User: The target is a cupin domain-containing protein from an archaeon.
Target sequence: MSVRIRKLAEEPGEQVTEEGFSGVNNVWVVQKRDEMGPFSSRIFRIEPGGHTDLHSHDREHIAVVIRGTCRVEGNGAVEDVREGSIIAVGKGVNHRFTNTGQKRIALLIMNFFQAPSE
Starting binder, a 72-residue minibinder: RKYIELSSSSLNSPSFLKFILRAIRVIYPVFKDYVKNGSYDFDDDDEELLIAIELLEDLMEEFEEELEKMSN

In silico complex, binder last:
């Protein structure tokens, strides 16, 4: 039987050990989806005081705050965004997500490796 | 709900809205499948999944409406 059943809560994820990250856990939700185009999706779980690296990349991605409040830095701005907010990050835009709160937060990250040319 | 763009290009372009909507349409059934095929024990991590499903449903509706306005 090759039916796979996954509970997101049972996915332990991987601690992100890259330099500039602190308190970030990664759970892959979708990877290697050739039929849907070059696409991946993952959940970042960020502990209080934790943050992603401040960086940019040459792909677009979309983040949805699915739990908690996230501080978003980038493009000369700083904003605090709550659960239900969507963050669209363009190619080459420096950005960092930070948990300034008291509880673990979660971000749903959706990456496209070939953005529309229009 | 708040929509934030960190971009040099406008979020109101039809191309970008289609891109976002396509991304959400790809991931939404994955989350629904987790609920349908998984346990119904609702702890903190299961709550994240339920919240994500509701948010994705709302976002799909909002972006479909916005894109429709641009097409008409």
């Amino acid at each position: 039987m090759s039916v796979r059943i996954r509970k997101l809560a049972e996915e332990p994820g991987e601690q992100v050990t890259e330099e500039g990250f602190s308190g970030v856990n990664n759970v892959w939700v979708v990877q290697k989806r050739d039929e849907m185009g070059p696409f991946s999706s993952r959940i970042f779980r960020i502990e209080p005081g934790g943050h992603t690296d401040l960086h940019s990349h040459d792909r677009e991605h979309i983040a949805v705050v699915i739990r908690g409040t996230c501080r978003v830095e980038g493009n000369g701005a700083v904003e605090d965004v709550r659960e239900g907010s969507i963050i669209a990050v363009g190619k080459g835009v420096n950005h960092r997500f930070t948990n300034t709160g008291q509880k673990r937060i979660a971000l749903l990250i959706m990456n496209f490796f070939q953005a529309p040319s229009e | 709900r708040k929509y934030i763009e960190l971009s040099s290009s406008s979020l109101n372009s039809p191309s970008f809205l289609k891109f976002i909507l396509r991304a959400i349409r790809v991931i939404y059934p994955v989350f629904k499948d987790y609920v349908k095929n998984g346990s119904y024990d609702f702890d903190d991590d299961d709550e994240e999944l339920l919240i994500a499903i509701e948010l994705l449903e709302d976002l799909m509706e909002e972006f479909e409406e916005e894109l429709e306005k641009m097409s008409n």
Nothing here was measured: the structures are computed, and every verdict on binding is inferred from them. First variant: on the binder's second helix, is Leu55 to Ile a neutral change as far as binding goes?

Model: No, it's predicted to be beneficial, by a plain margin, so Ile55 is carried into the current lead. Leu55 rests on the target's Ile66 and Gly84, and Ile55 does the same. The one new contact is elsewhere, between the binder's Tyr34 and the target's Ile5. Both side chains are nonpolar and equal in size, so the gain may come from a subtler difference in shape.

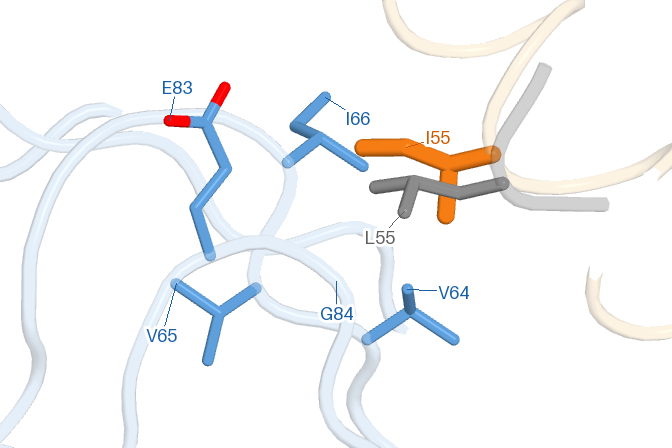
Leu55 to Ile, with the old side chain in gray, the new one in orange and target residues including Ile66 and Gly84 in blue. Only one of the repeated predictions is pictured each time, with dashes for its possible hydrogen bonds; the text counts only contacts that most of the models share.

User: State whether Ile4 to Val, Ile24 to Phe and Ile27 to Thr, made together, are favourable or unfavourable for binding.

Model: Unfavourable, on the prediction; the current lead stays. In the lead, Ile4 on the edge strand packs against the target's Val81 and pairs backbone to backbone with its Ile86 and Ala88. On the first helix, Ile27 sits among the target's Val30, Phe39, Ser41 and Met110, while Ile24 only grazes Met110. The variant has no reliable docked pose, so its new contacts can't be read. Polar Thr27 in a greasy pocket is a likely contributor, but the three substitutions aren't separated.

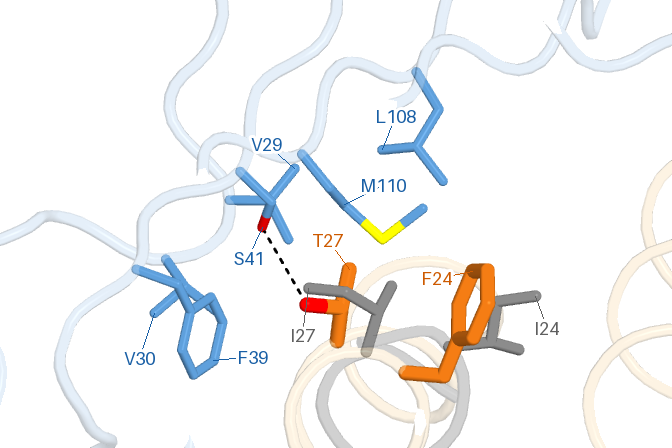
Ile27 to Thr and Ile24 to Phe, near the target's Val30, Phe39, Ser41 and Met110.

User: Describe the change in predicted affinity resulting from Ile4 to Leu, Leu6 to Phe and Val26 to Trp.

Model: Predicted affinity holds steady, and the lead is unchanged. Leu4 keeps the strand pairing and adds a contact with the target's Glu79. Phe6 stays on the target's Val72 and Gly74 but trades Ile87 and Val89 for Ala77 and Glu79. Trp26, on the first helix, keeps Met36 and Phe39 and adds a side-chain hydrogen bond to Met36's backbone. Meanwhile the binder's Leu59 and Phe63 both lose the target's Ile86. Gains and losses may simply cancel.

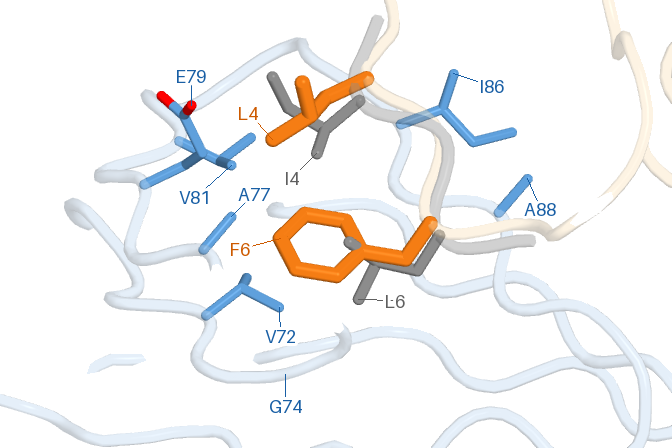
Leu6 to Phe and Ile4 to Leu, beside the target's Val72, Gly74, Glu79, Val81 and Ile86.

User: Would Leu6 to Tyr, Ile27 to Met and Phe31 to Asn leave the binder binding the target any differently from the current lead?

Model: Yes, far more weakly, by prediction, so none is kept. Leu6 covers the target's Val72, Gly74, Ile87 and Val89 from the strand; Phe31 lies on Val29 and Leu108 from the first helix, near Ile27's pocket. With the substitutions, the model no longer places the binder with confidence. Asn31 puts a polar group where a large aromatic ring met nonpolar residues, which probably hurts, though the blame can't be divided.

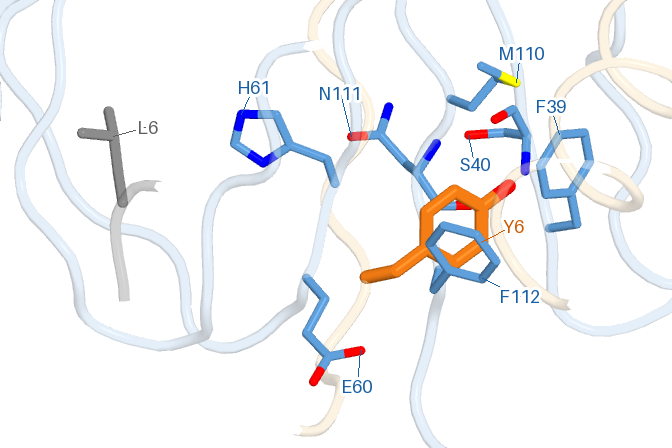
Leu6 to Tyr, laid onto the earlier design's pose, with the target's Phe39, His61, Met110 and Phe112.

User: Is the set Ile24 to Val, Tyr34 to Phe and Leu56 to Ile a neutral change as far as binding goes?

Model: No, it's detrimental, and the predicted loss is large; the lead stands. Tyr34, near the end of the first helix, packs on the target's Ile5 and Arg6. Leu56, on the second helix, packs on Leu108, and Ile24 has only a light touch on Met110. All three replacements are conservative, yet the binding pose becomes uncertain. The contacts don't explain so large a drop.

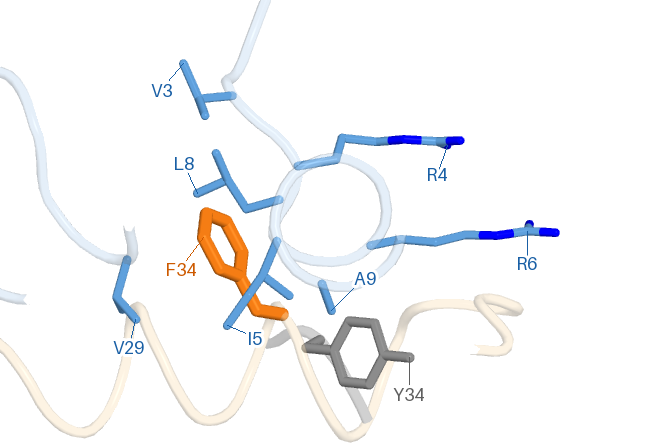
Tyr34 to Phe, laid onto the earlier design's pose, with the target's Ile5, Arg6 and Leu8.

User: State whether Lys2 to Leu, Ala23 to Ser and Ile55 to Val are favourable or unfavourable for binding.

Model: Unfavourable, with a large predicted loss, and the lead is retained. Lys2 pairs with the target's Ile86 through its backbone, Ala23 packs on Phe112 from the first helix, and Ile55 covers Ile66 and Gly84. No trustworthy pose remains to show what replaces these contacts. Val55 is smaller and Ser23 more polar, so weaker nonpolar packing is a reasonable guess, not an isolated cause.

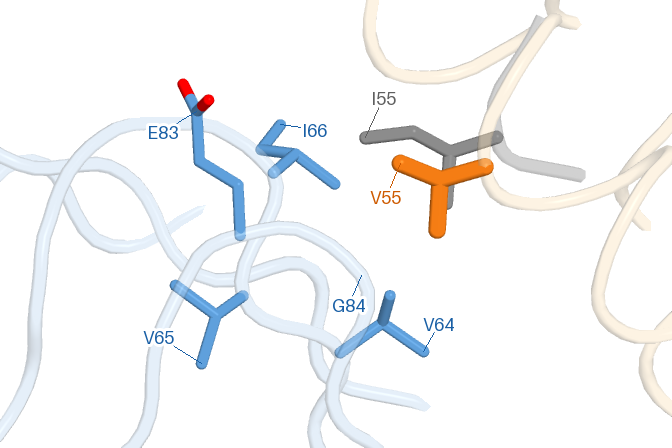
Ile55 to Val, near the target's Ile66 and Gly84.

User: Describe the change in predicted affinity resulting from Ile4 to Leu, Ile55 to Phe and Leu59 to Thr.

Model: Predicted affinity falls sharply, so the lead doesn't change. Leu59 sits one turn beyond Ile55 on the second helix, against the target's Val64 and Ile86. Thr59 is smaller and more polar, and Phe55 is bulkier than the Ile that fits over Ile66 and Gly84. Either could disturb the packing, and the docked arrangement is no longer predicted clearly. Leu4 looks a less likely culprit, since it was tolerated in an earlier trio.

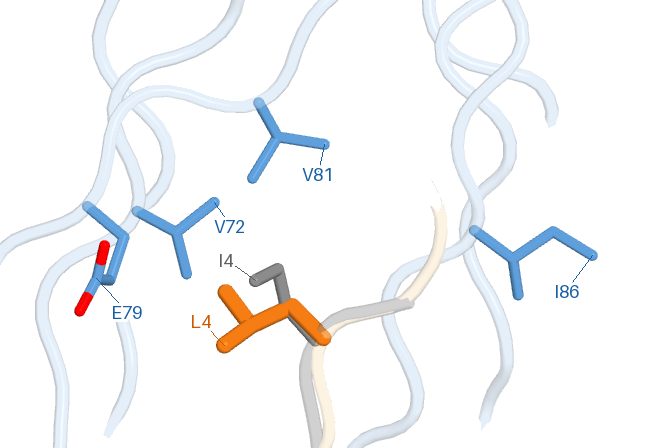
Ile4 to Leu, near the target's Glu79, Val81 and Ile86.

User: Would Ile4 to Val, Leu6 to Lys and Leu56 to Trp leave the binder binding any differently from the current lead?

Model: Yes, much more weakly, according to the prediction; the lead is kept. Leu6 faces the target's Val72, Ile87 and Val89, and Leu56 faces Leu108. A charged Lys6 is poorly suited to that nonpolar strip, which may be part of the trouble. Val4 and the bulky Trp56 change at the same time, and without a dependable pose their shares stay unknown.

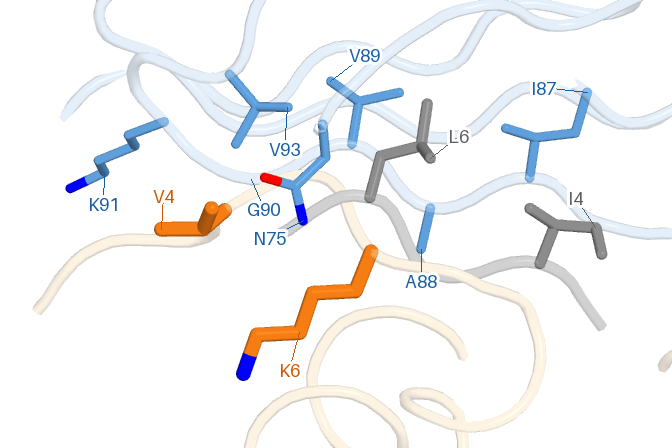
Leu6 to Lys and Ile4 to Val, laid onto the earlier design's pose, with the target's Ile87, Ala88 and Val89.

User: Is the combination Arg1 to Lys, Ile4 to Thr and Ala52 to Arg neutral as far as binding goes?

Model: No, it's detrimental, with a large predicted drop, and the lead remains. Arg1 merely brushes the target's Ser85. Ile4 packs on Val81, and Ala52, on the second helix, packs on Ile66. Thr4 and Arg52 bring polarity and charge to those two nonpolar contacts, a plausible reason for the loss. The new pose is too uncertain to confirm it.

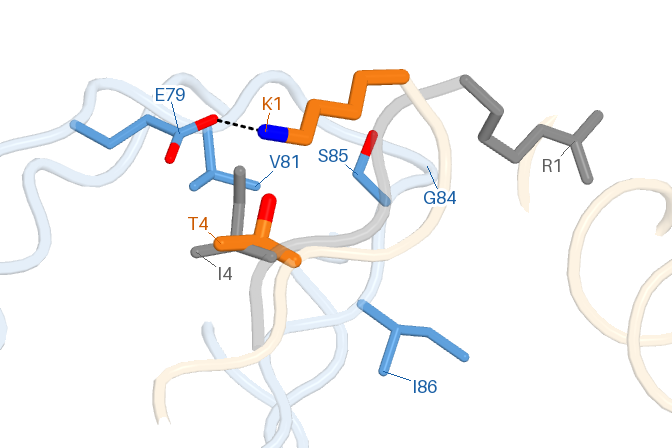
Ile4 to Thr and Arg1 to Lys, near the target's Val81, Ser85 and Ile86.

User: State whether Asp33 to Glu, alone on the first helix, is favourable or unfavourable for binding.

Model: Neither; it's predicted to be neutral, and Asp33 stays in the lead. Both side chains only skim the target's Ile5, and both carry a negative charge. The binder's Tyr34 loses its contact with Ile5, without visible cost. A residue with so little contact probably has little influence.

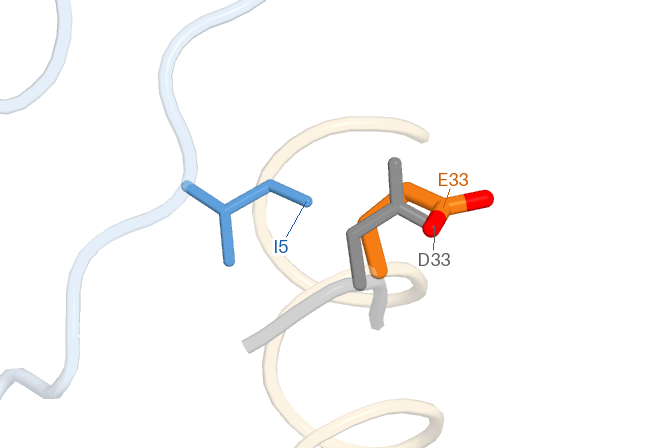
Asp33 to Glu, near the target's Ile5.

User: Describe the change in predicted affinity resulting from Phe16 to Ser, Val30 to Ile and Ile53 to Val.

Model: Predicted affinity holds about level, and the lead isn't replaced. Phe16, early in the first helix, packs on the target's Glu60 and Ala88; Ser16 makes no lasting contact. Ile30 swaps packing on Ile5 and Met36 for light touches on Val29, Val30 and Met36. Residue 53 has no steady contact either way. Phe31 gains Ile43, which may help offset the lost ring.

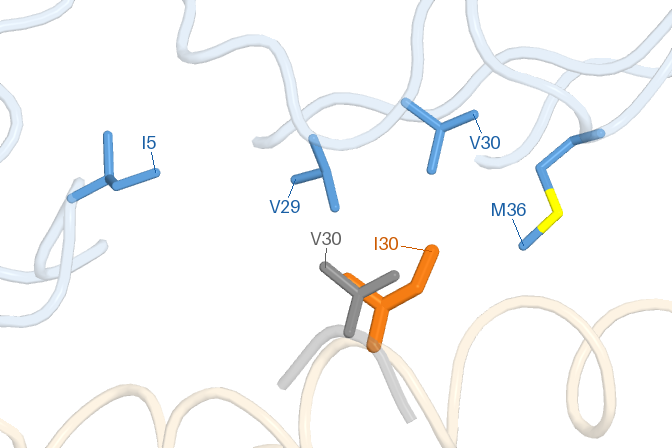
Val30 to Ile, near the target's Ile5, Val29, Val30 and Met36.

User: Would Leu11 to Phe, Ile51 to Leu and Ala52 to Ile leave the binder binding any differently from the current lead?

Model: Yes, more strongly, by a plain predicted margin; all three enter the current lead. Leu11, in the loop before the first helix, has no steady partner, while Phe11 packs on the target's Ala88. On the second helix, Leu51 turns a light touch into packing on Arg67, and Ile52 still covers Ile66 with a larger side chain than Ala. More nonpolar contact is the likely reason, shared among the three.

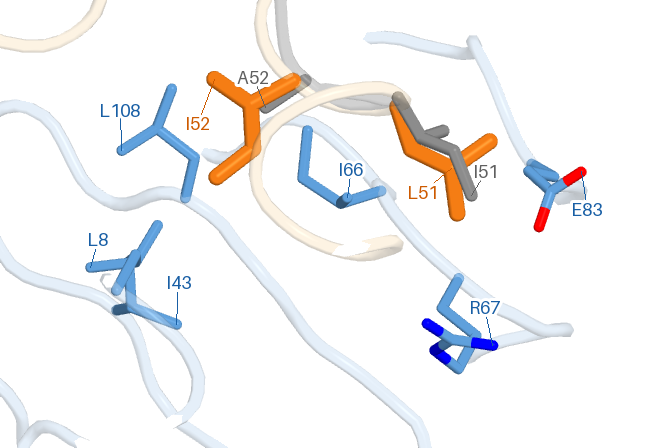
Ala52 to Ile and Ile51 to Leu, near the target's Ile43, Ile66 and Arg67.

User: Is the set Leu6 to Tyr, Asn37 to Ser and Ile55 to Trp a neutral change as far as binding goes?

Model: No, it's detrimental, and heavily so in the prediction; the lead holds. Leu6 packs on the target's Val72 and Ile87, Ile55 on Ile66 and Gly84, and Asn37 scarcely meets Val3 and Ile5. Trp55 is far larger than Ile and may not fit against the target there. Tyr6 is also suspect, but the model gives no firm pose to judge them by.

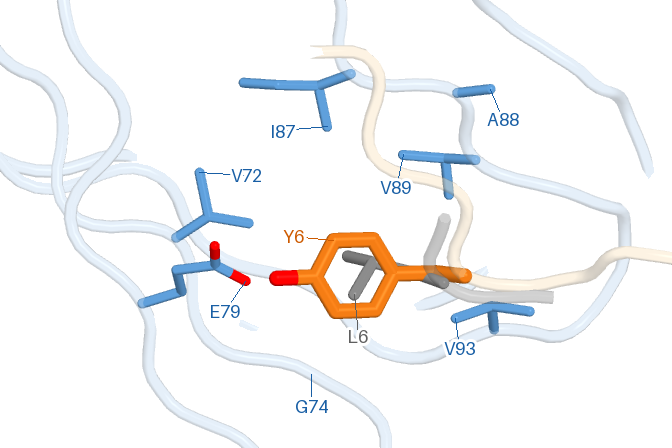
Leu6 to Tyr, near the target's Val72, Ile87, Ala88 and Val89.

User: Asp33 to Glu again, now on the updated lead: favourable or unfavourable?

Model: Neither; it again looks neutral by prediction, and Asp33 is kept. In this lead neither side chain has a steady contact with the target. With the charge unchanged as well, little difference is expected.

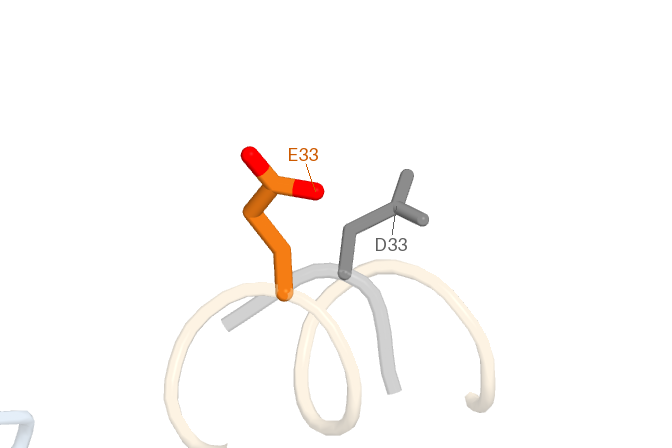
Asp33 to Glu, with no target residue close enough to be drawn.

User: Describe the change in predicted affinity resulting from Phe16 to Tyr, Ile24 to Phe and Glu48 to Asp.

Model: Predicted affinity rises by a large margin, and all three join the current lead. Tyr16 keeps the target's Ala88 and adds Pro116. Ile24 has no steady contact, whereas Phe24 packs on Ile62, Val64, Ile86 and Met110. On the second helix, residue 48 stays acidic, its salt bridge moving from Arg45 to Arg67. Phe24 shows the largest gain in contact, so its bigger nonpolar surface may matter most, though the trio isn't split. Phe24 also appeared in a losing trio, with Val4 and Thr27.

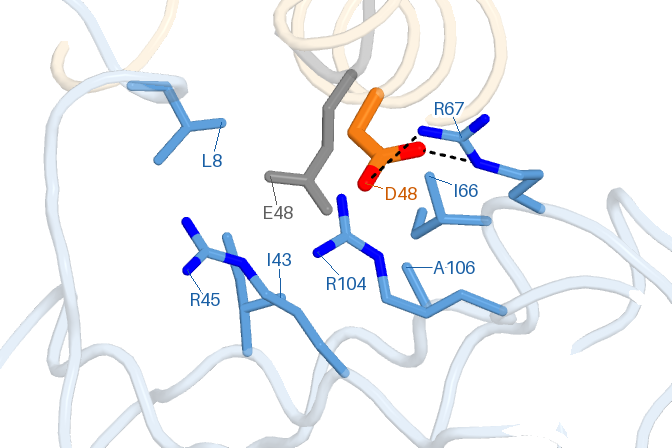
Glu48 to Asp, near the target's Arg45, Arg67 and Arg104.

User: Would Arg1 to Pro, Glu47 to Ala and Ile55 to Leu leave the binder binding any differently from the current lead?

Model: Yes, far more weakly, as predicted, so the lead is unchanged. Leu55 holds the target's Gly84 but loses Ile66. Pro1 and Ala47 give up light touches on Ser85 and Arg67, and both remove a charge. Elsewhere, Ile4 loses Ile87, Phe11 loses Ile86, and Ser9 loses its hydrogen bond to Glu60. Loss of nonpolar contact fits the result, but no single substitution can be blamed.

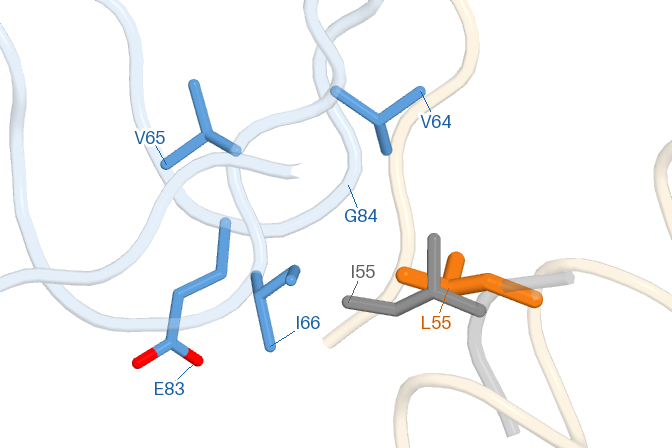
Ile55 to Leu, near the target's Ile66 and Gly84.

User: Is the set Val26 to Ile, Ser39 to Ala and Leu49 to Tyr a neutral change as far as binding goes?

Model: No, it's beneficial, by a plain predicted margin, and all three go into the current lead. Ile26 keeps the target's Met36 and Phe39. Ala39, in the loop between the helices, gives up only faint contact with Ile5 and Lys7. Tyr49, on the second helix, moves from Leu8 to Ile43. Elsewhere, Arg1 forms a salt bridge with Glu79, while Ser9 loses its hydrogen bond to Glu60. The new charge pairing may help, but the source of the gain isn't isolated.

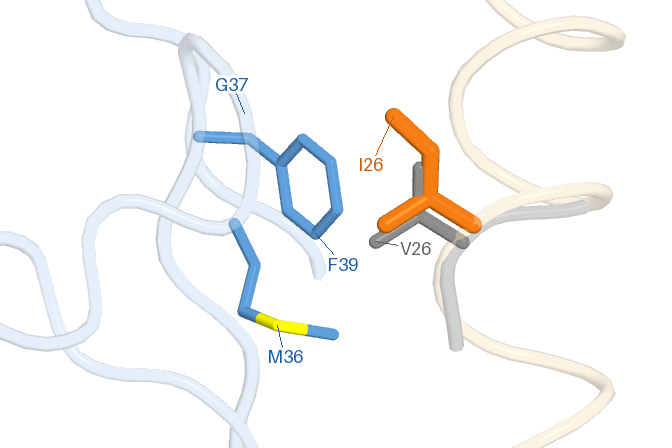
Val26 to Ile, near the target's Met36 and Phe39.

User: State whether Glu5 to Val, Ser10 to Asn and Asp44 to Glu are favourable or unfavourable for binding.

Model: Unfavourable, with a large predicted loss; none is carried forward. Residue 5, on the strand, just touches the target's Ala88 before and after, and residue 10 contacts nothing steadily. Glu44 loses Asp44's faint contact with Arg67 and Arg104. The clearer losses lie elsewhere: Arg1's salt bridge with Glu79, and the packing of Ile4 and Leu6 on Ile87. Those fit a weaker interface, but the contacts don't show which substitution causes them.

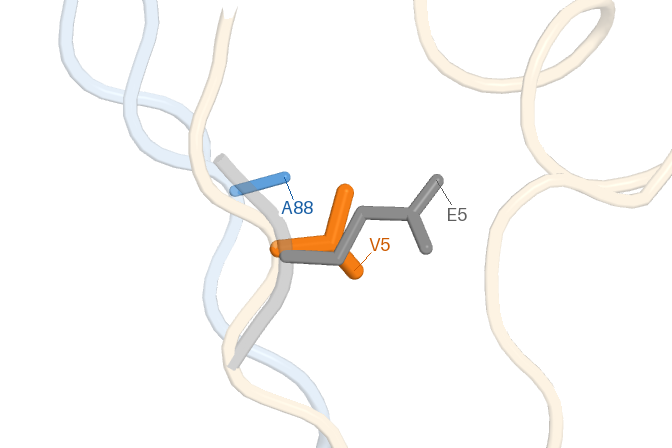
Glu5 to Val, near the target's Ala88.

User: Which design is best overall?

Model: The lead that carries Phe11, Tyr16, Phe24, Ile26, Ala39, Asp48, Tyr49, Leu51, Ile52 and Ile55. It is predicted to bind far better than the starting design.
Best design: RKYIELSSSSFNSPSYLKFILRAFRIIYPVFKDYVKNGAYDFDDDDEDYLLIIEILEDLMEEFEEELEKMSN

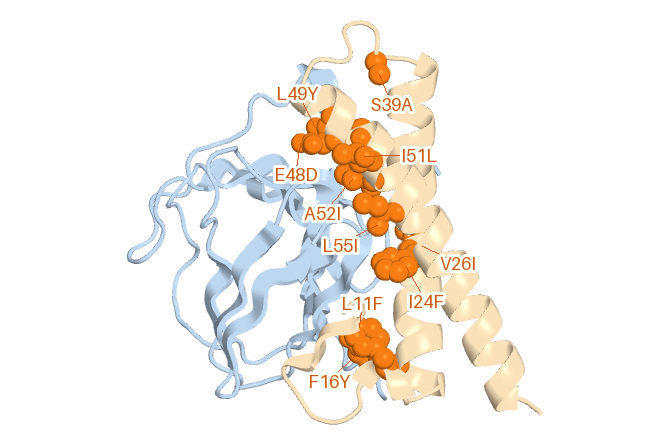
The whole final complex, with the target in pale blue, the binder in pale orange and the side chains that differ from the start as orange spheres.

User: What does this target want from a binder?

Model: The predictions favor three things. First, an edge strand that pairs with the target's Ile86 and Ala88, with nonpolar side chains at 4 and 6. Ile4 and Leu6 are the safest choices; Leu4 and Phe6 were tolerated together, while every set with Thr4, Val4, Lys6 or Tyr6 lost.

Second, two helices with well-filled nonpolar faces. On the first, Phe19, Ile20, Ala23, Phe24, Ile26, Ile27 and Phe31 meet residues such as the target's Val29, Phe39, Ile62 and Met110. On the second, Leu51, Ile52, Ile55, Leu56 and Leu59 cover Ile43, Ile66, Val64 and Leu108. Ile55 over Leu is the one gain seen in isolation. Sets with Val, Phe or Trp at 55 all lost, but always alongside other substitutions.

Third, charges matched at the rim: Asp45 and Asp48 near the target's Arg45, Arg67 and Arg104, and Arg1 near Glu79.

What to avoid is polarity or charge within the nonpolar faces: Thr27, Asn31, Arg52 and Thr59 each appear only in losing sets, so the warning is sensible but not proven for any one of them. Position 33 matters little, as Asp and Glu are predicted to perform alike there.